Mutational analysis of a minibinder against an arsenical resistance operon repressor

The target is the arsenical resistance operon repressor from Actinomycetes.

Target sequence: MSEDVTIATRQRRTKAPGDADCGTDPLCCVPLGDAGFTEADAERVANVLKAMGDPARVRVLALIRGALSGEVCVGELVEPLGLSQPTVSHHLRVMTEAGLLRRERRGSWAWYSINADRLAEIRTLLA

Starting binder sequence: SDEFSVEDLDFMGPGEYYMFVKNSVGDEKYAEYFDEIIERLRRIAASDSEDAEEAAEVLARVEAVLAQ

Computed backbone of the complex, before any changes:
């Protein structure tokens, strides 16, 4: 049996802030409550989004996501991106310092993987 | 802003320095960094870092590449 409220429940609001009894006044706006998203959360998410705001860095994400092991070294990115190794290394630093990638050094090479927790935060905010 | 700079060298280890030099020999855009890389490798090799032995080996390889 379908509920009477299966249609969208978010209606256009008409009330102004400051009226304590807003349930009966169509001109009342109620201030938004705390959504649990702090200024620090906003800064962390913004830093990740800034690091993603470059076509080469988006391509880096796609290549890492497509890798069989879920991680890459800098040398594996050079040919597919068509960029010099110094340029790829720069992008990897920017993405790692922003928290978008994780870096783990194993012997002579650093290995990069996607920081899934940071991407999950972005999905939750935008979904 | 979004270009390779000396700050990127701070992020790199000795193996990455070797690959940088090897793949950038003859490219004047990046040749300006070779002396800085050599100085960094010398400092690491002289340190108590766990990377010291690798840095000394890499330094020798970098010098060999640049001598060609």
């Amino acid at each position: 049996m379908s509920e009477d409220v299966t249609i969208a429940t978010r209606q256009r609001r008409t009330k102004a802030p400051g009226d304590a009894d807003c349930g009966t006044d169509p001109l009342c706006c109620v201030p938004l409550g705390d959504a649990g998203f702090t200024e620090a959360d906003a800064e962390r998410v913004a830093n990740v989004l800034k690091a993603m705001g470059d076509p080469a860095r988006v391509r880096v994400l796609a290549l890492i996501r497509g890798a069989l092991s879920g991680e890459v070294c800098v040398g594996e990115l050079v040919e597919p991106l068509g960029l010099s190794q110094p340029t790829v290394s720069h992008h990897l630093r920017v993405m790692t310092e922003a928290g978008l990638l994780r870096r783990e050094r194993r012997g002579s090479w650093a290995w990069y993987s996607i920081n899934a927790d940071r991407l999950a935060e972005i999905r939750t905010l935008l979904a | 802003s979004d270009e390779f700079s000396v700050e990127d060298l701070d992020f790199m280890g000795p193996g990455e320095y070797y690959m940088f030099v090897k793949n950038s020999v003859g490219d004047e855009k990046y040749a300006e960094y070779f002396d800085e890389i050599i100085e960094r490798l010398r400092r690491i090799a002289a340190s108590d870092s766990e990377d010291a032995e690798e840095a000394a080996e890499v330094l020798a390889r970098v010098e060999a590449v640049l001598a060609q």

All structures and binding outcomes described here come from computation, and none has been measured.

1. The binder mutant F4Y+E7I+E16R is predicted to impair binding severely relative to the starting design, which remains the running best. Originally, binder Phe4 rests against target Pro86, while binder Glu7 and Glu16 form salt bridges with target Arg93 and Arg103, respectively. The mutant cannot be placed reliably. Removing both acids and bringing a positive charge toward these arginines is a plausible cause, although no mutation is tested separately.

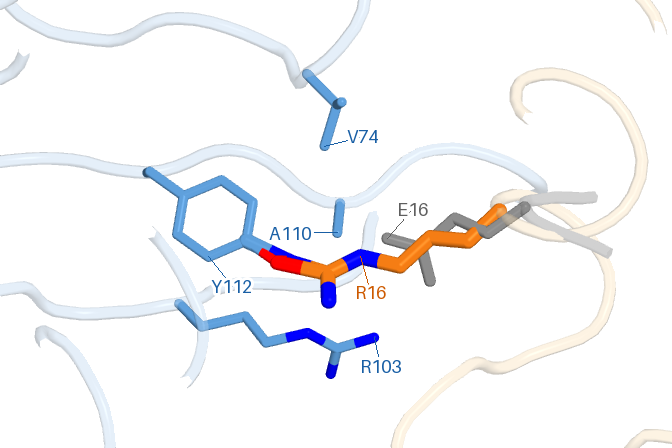
E16R near target Val74, Arg103, Ala110 and Tyr112, with the old side chain gray, the new one orange and target residues blue. Here and below, any dashes link polar atoms that lie close in one sampled model; only those that persist from model to model count as bonds in the text.

2. M19L+N23D is computed to be favorable and becomes the running best. In binder helix 2, Leu19 keeps methionine's contact with target Trp109 and also reaches target Gln85. Binder Asp23 lies against Gln85, to which asparagine was hydrogen-bonded, and binder Glu16 gains a hydrogen bond to the backbone of target Ala110. The branched leucine may seat the helix better, but either mutation could be responsible.

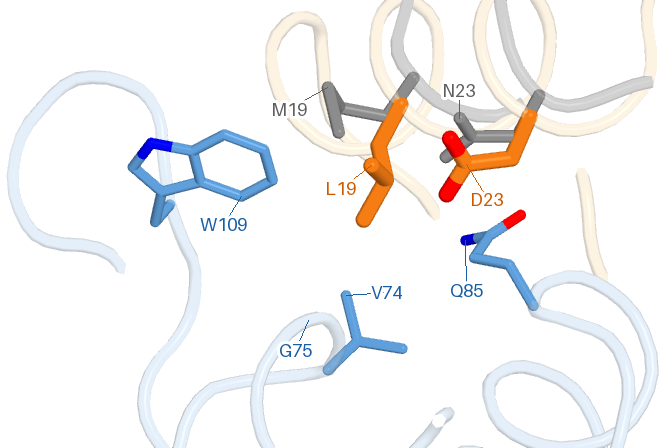
M19L+N23D beside target Val74, Gly75, Gln85 and Trp109.

3. By the model, E7S+E16R+D23N is far less likely to bind than the running best. No dependable bound arrangement emerges. Binder position 23 merely reverts to its starting residue, so suspicion falls on the loss of the glutamates paired with target Arg93 and Arg103, the same acids removed in mutant 1.

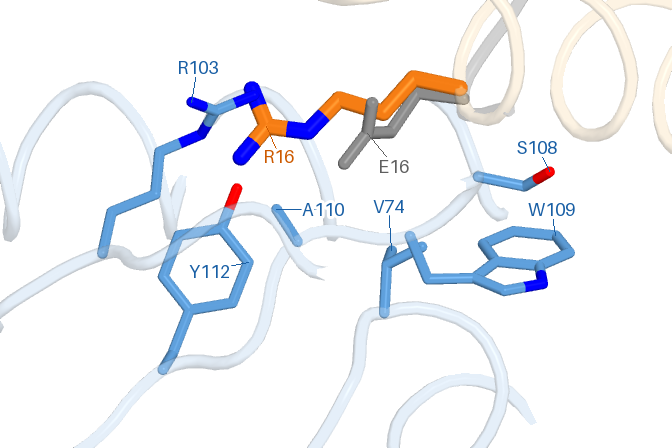
E16R superimposed on the earlier design's pose, near target Arg103, Trp109 and Ala110.

4. L19F is predicted to impair binding. Binder Phe19 still meets target Trp109 but gives up leucine's contact with target Gln85, and binder Glu16 loses its hydrogen bond to target Ala110. Leucine appears to fit between the glutamine and the tryptophan better than a larger, flat ring does.

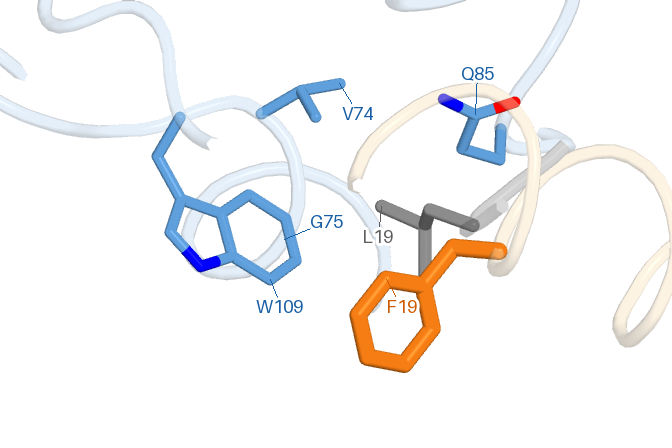
L19F beside target Val74, Gly75, Gln85 and Trp109.

5. E16W+D23H is computed to be strongly unfavorable. In the running best, binder Glu16 engages target Arg103 and the Ala110 backbone, while binder Asp23 touches target Gln85. The mutant's position on the target is uncertain. A bulky, neutral tryptophan cannot replace the salt bridge, though the histidine may also contribute.

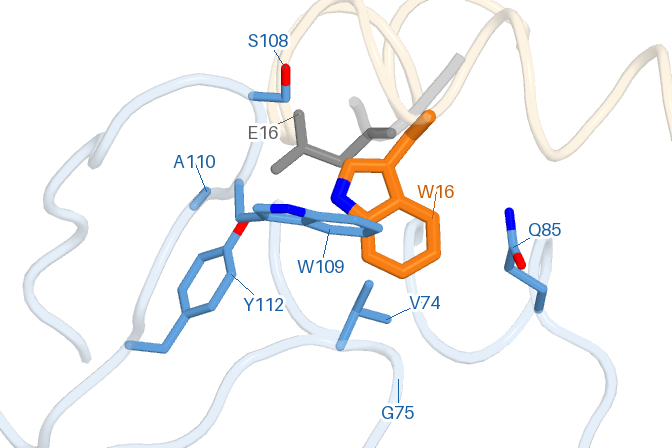
E16W among target Gln85, Trp109, Ala110 and Tyr112.

6. A large impairment of binding is predicted for S1Q+G15S+F20R. Binder Ser1 has no persistent target contact, whereas binder Gly15 forms a backbone-to-backbone hydrogen bond with target Ser108 and binder Phe20 covers target Pro86. The mutant yields no trustworthy complex. Serine may hinder the close backbone approach, and arginine may be a poor partner for proline's nonpolar ring.

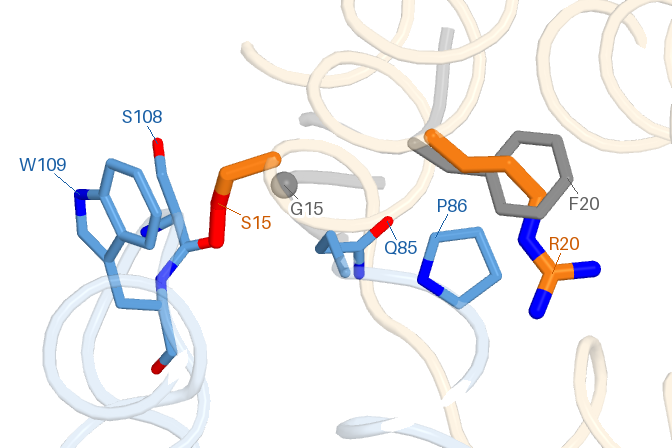
G15S+F20R with target Gln85, Pro86, Ser108 and Trp109.

7. D8S makes the design less likely to bind, by the model. From binder helix 1, Asp8 lies against target His90 and Arg93, hydrogen-bonding to the first and forming a salt bridge with the second. The mutant has no well-defined placement, which suggests that a short, neutral hydroxyl side chain cannot stand in for this carboxylate.

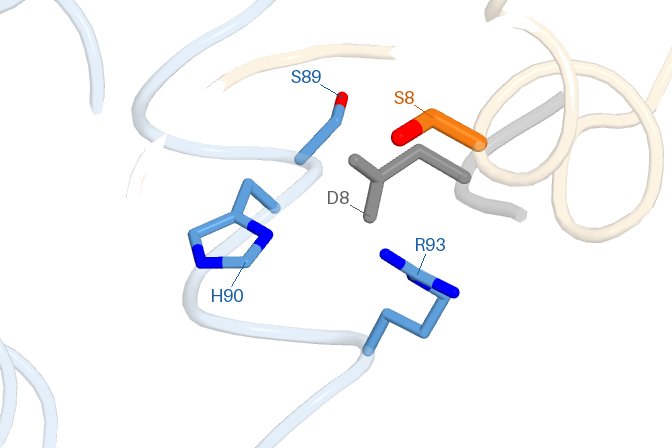
D8S near target Ser89, His90 and Arg93.

8. F11M is predicted to improve binding and is carried forward. Binder Met11 retains phenylalanine's contacts with target Arg93, Thr96 and Arg103, loses target Tyr112, and adds a hydrogen bond from its backbone to target Arg105. Binder Glu16 gains a backbone hydrogen bond to target Gln85 and a salt bridge with Arg105, which binder Asp51 relinquishes. Binder Asp2 also no longer sits near the like-charged target Asp54. The flexible methionine may let the interface settle more comfortably.

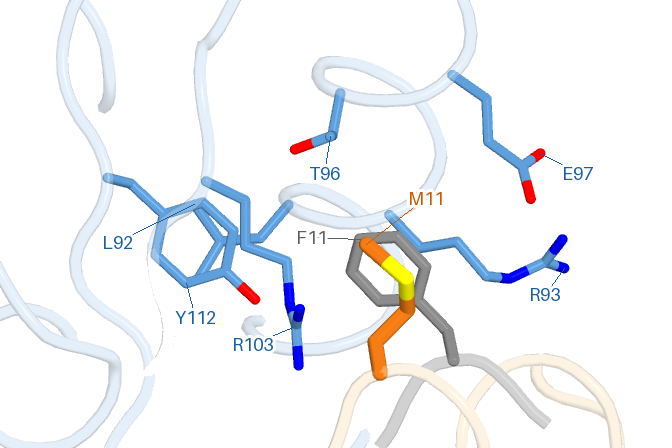
F11M among target Arg93, Thr96, Arg103 and Tyr112.

9. M12L+P14N is computed to be highly unfavorable. Before mutation, binder loop residue Met12 only grazes target Gln85, Ser89, Arg103 and Arg105, and binder Pro14 rests on target Ser108. The mutant cannot be positioned with confidence. Proline may help shape the start of helix 2, but its loss is not separable from the leucine's effect.

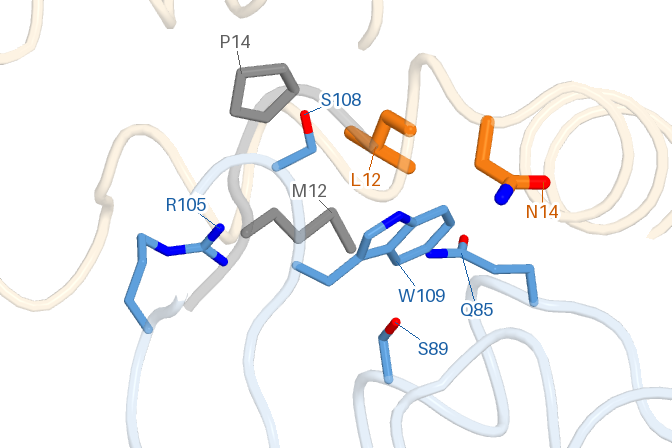
M12L+P14N overlaid on the earlier design's pose, near target Gln85, Ser89, Arg105 and Ser108.

10. With G15H, the model finds binding less likely. Binder His15 leans on target Trp109, but glycine's backbone hydrogen bond with target Ser108 disappears. Binder Asp2 and Glu54 lose their packing against target His90 and Ser108, respectively, while binder Tyr30 gains a hydrogen bond to target Thr87. A side chain here probably obstructs close approach to the target loop.

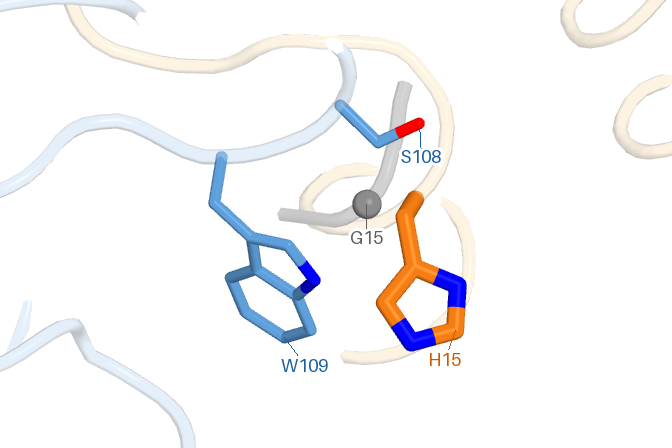
G15H beside target Ser108 and Trp109.

11. D23K+E28K+Y30I is predicted to impair binding greatly. In the running best, binder Asp23 hydrogen-bonds to the backbone of target Gln85, binder Tyr30 contacts target Pro86, and binder Glu28 has no lasting target partner. The mutant's binding geometry is unresolved. The charge reversals may suit this arginine-rich site poorly, and removing the aromatic ring could add to the cost.

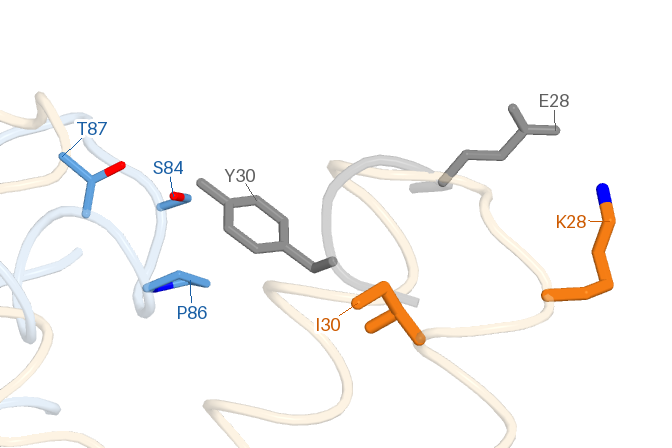
E28K+Y30I laid over the earlier design's pose, with target Ser84, Pro86 and Thr87.

12. M11Y+E16Y+D23T is much less likely to bind, by the model. It replaces binder Met11 against target Arg93 and Arg103, binder Glu16 at target Arg105 and Ala110, and binder Asp23 at target Gln85. No reliable complex results. Loss of the acids is one plausible explanation, and crowding by the tyrosines is another.

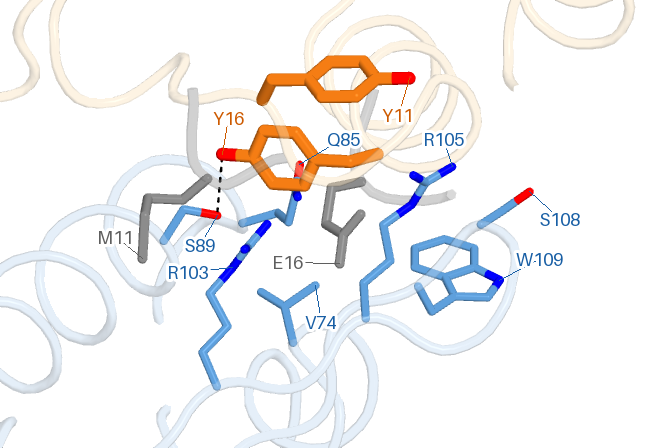
M11Y+E16Y near target Gln85, Arg103, Arg105 and Trp109.

13. E3P is computed to be strongly unfavorable. Glutamate and proline alike only brush target His90 from the binder's N-terminal loop, though the neighboring binder Asp2 loses its contact with that histidine. These small changes do not explain so large an effect, which might reflect proline's constraint on the backbone.

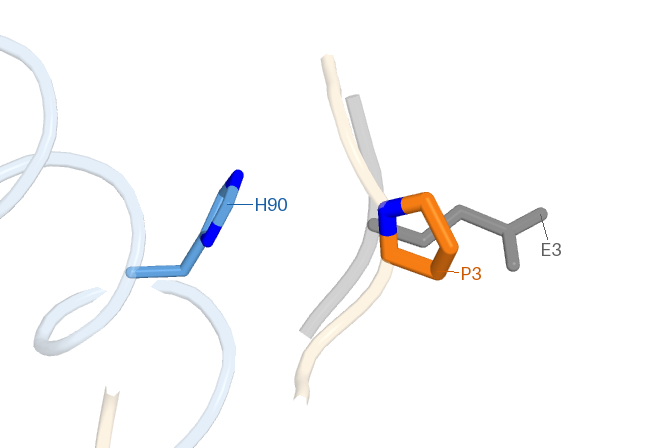
E3P next to target His90.

14. For G15E+F20Y, the prediction is severely impaired binding. Binder Tyr20 preserves the contact with target Pro86, while binder Glu15 presses against target Ser108 and Trp109 without glycine's backbone hydrogen bond. Despite some new polar contacts elsewhere, binder Met11 and Glu16 lose backbone hydrogen bonds to target Arg105 and Gln85, respectively. The resemblance to mutant 10 points toward position 15, without clearing the tyrosine.

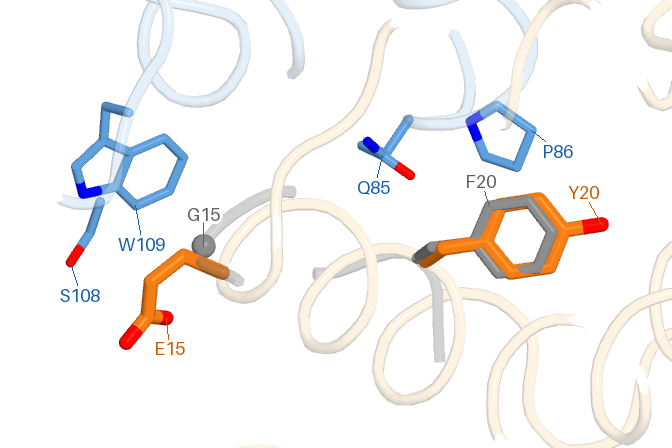
G15E+F20Y with target Gln85, Pro86, Ser108 and Trp109.

15. The model makes L19D far less likely to bind. Binder Asp19 scarcely reaches target Gln85 and Trp109, against which leucine nestled. The hydrogen bond between binder Gly15 and target Ser108 is lost, as are the links from binder Met11 and Glu16 to target Arg105. New polar contacts from binder Ser5 and Asp51 evidently do not compensate. Leucine's nonpolar packing probably supports the surrounding polar network.

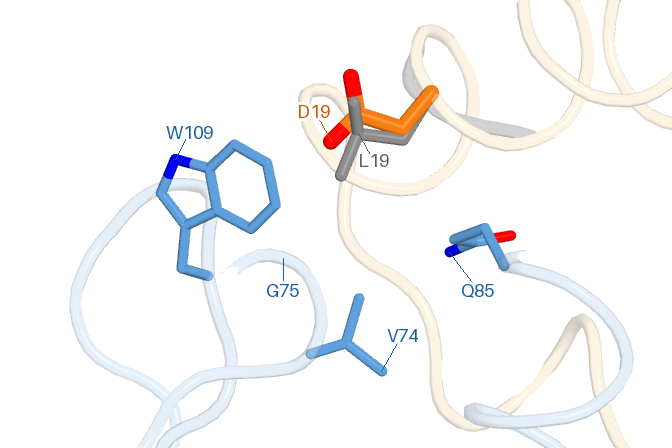
L19D beside target Val74, Gly75, Gln85 and Trp109.

16. E54D is computed to be favorable and joins the running best. In binder helix 4, the shorter Asp54 keeps the hydrogen bond to target Ser108 but no longer packs against it, and binder Met11 loses contact with target Thr96. The contacts offer no clear reason for the gain.

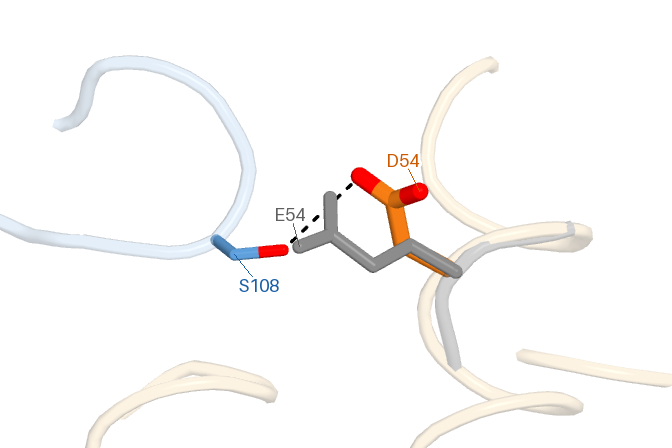
E54D next to target Ser108.

17. M12E+G15I is predicted to impair binding sharply. Binder Met12 has only glancing contact with target Gln85, Ser89 and Arg105, whereas binder Gly15 pairs with the backbone of target Ser108. The mutant lacks a credible placement. Obstruction by the branched isoleucine would agree with the other Gly15 replacements, although the new charge may also matter.

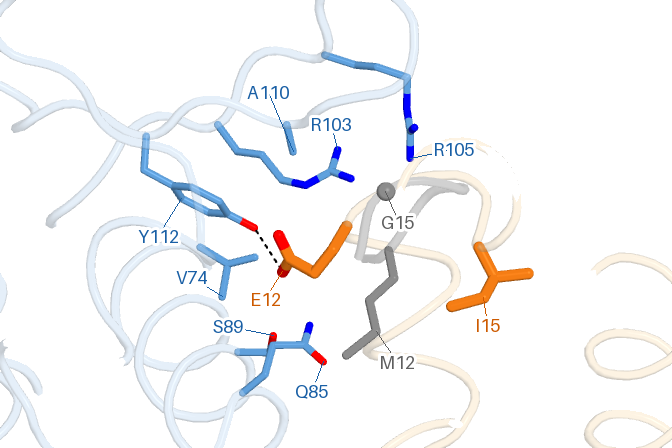
M12E+G15I near target Gln85, Ser89, Arg103 and Arg105.

18. M12Y+I37V+E57A is more likely to bind, by the model, and becomes the running best. Where methionine hardly touched, binder Tyr12 lies against target Ser89 and hydrogen-bonds to it and to target Gln85. The backbones of binder Glu3 and Phe20 gain hydrogen bonds to target His90 and Gln85, respectively, while binder Glu16 loses its bond to Gln85. Binder positions 37 and 57 make no steady target contact before or after, so tyrosine is the likeliest contributor, though it is not tested alone.

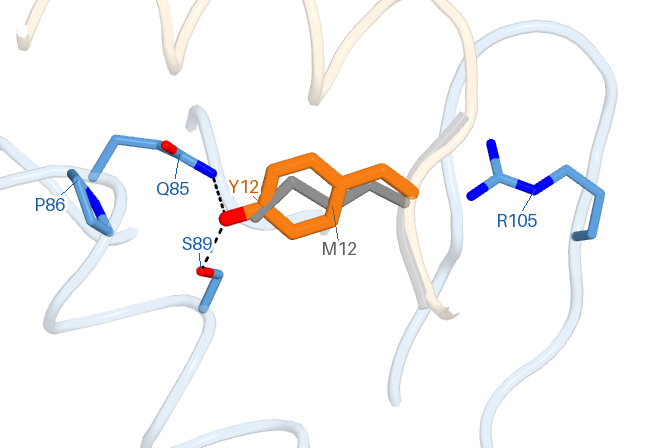
M12Y among target Gln85, Pro86, Ser89 and Arg105.

19. E16M is computed to be very unfavorable. Binder Glu16 forms a salt bridge with target Arg105, lies against target Trp109 and hydrogen-bonds to the backbone of target Ala110. With methionine, no convincing bound structure is found. Because methionine is similar in length but uncharged, this lone mutation suggests that the carboxylate itself matters.

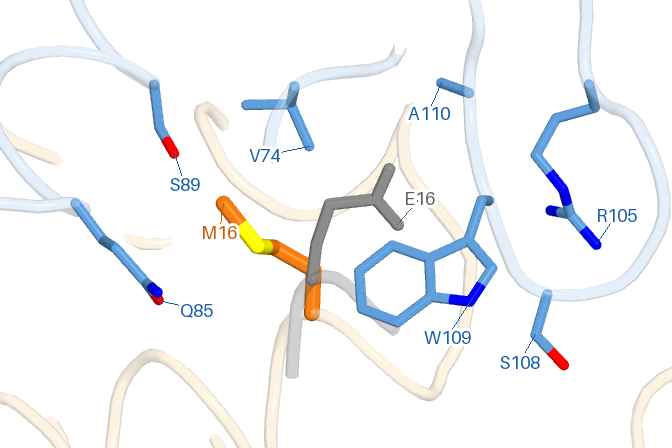
E16M near target Arg105, Trp109 and Ala110.

The best design overall is mutant 18, which carries F11M+M12Y+M19L+N23D+I37V+E54D+E57A. By the model it is far more likely to bind than the starting design, and its interface is predicted with confidence.

Final binder sequence: SDEFSVEDLDMYGPGEYYLFVKDSVGDEKYAEYFDEVIERLRRIAASDSEDAEDAAAVLARVEAVLAQ

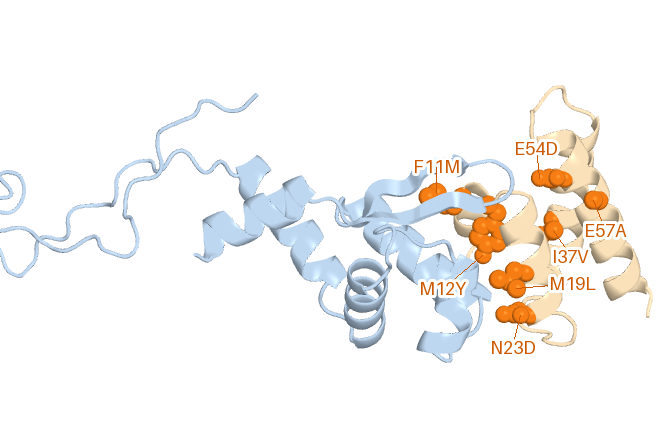
The final complex, with the target pale blue, the binder pale orange and side chains that differ from the start as orange spheres.

The predictions favor a binder that presents acids to this target's arginines: Glu16 for target Arg105 and the Ala110 backbone, and Asp8 for target Arg93 and His90. Binder Glu7 also pairs with Arg93, although it is only tested in combination. Around the target's Ser108 loop and Trp109, the preferred binder residues are glycine at 15 for close backbone approach, a medium-sized aliphatic leucine at 19, and a short aspartate at 54. Flexible methionine is favored over phenylalanine at binder position 11. With less direct support, target Gln85 suits the hydrogen-bonding Tyr12 and Asp23 of the binder, and target Pro86 suits aromatic rings at binder positions 4, 20 and 30.

The predictions disfavor neutralizing binder Asp8 or Glu16, adding a side chain at 15, placing phenylalanine or aspartate at 19, and introducing proline at 3. Combinations that bring arginine or lysine to the binder's interface, or that replace its Pro14, are also predicted to impair binding.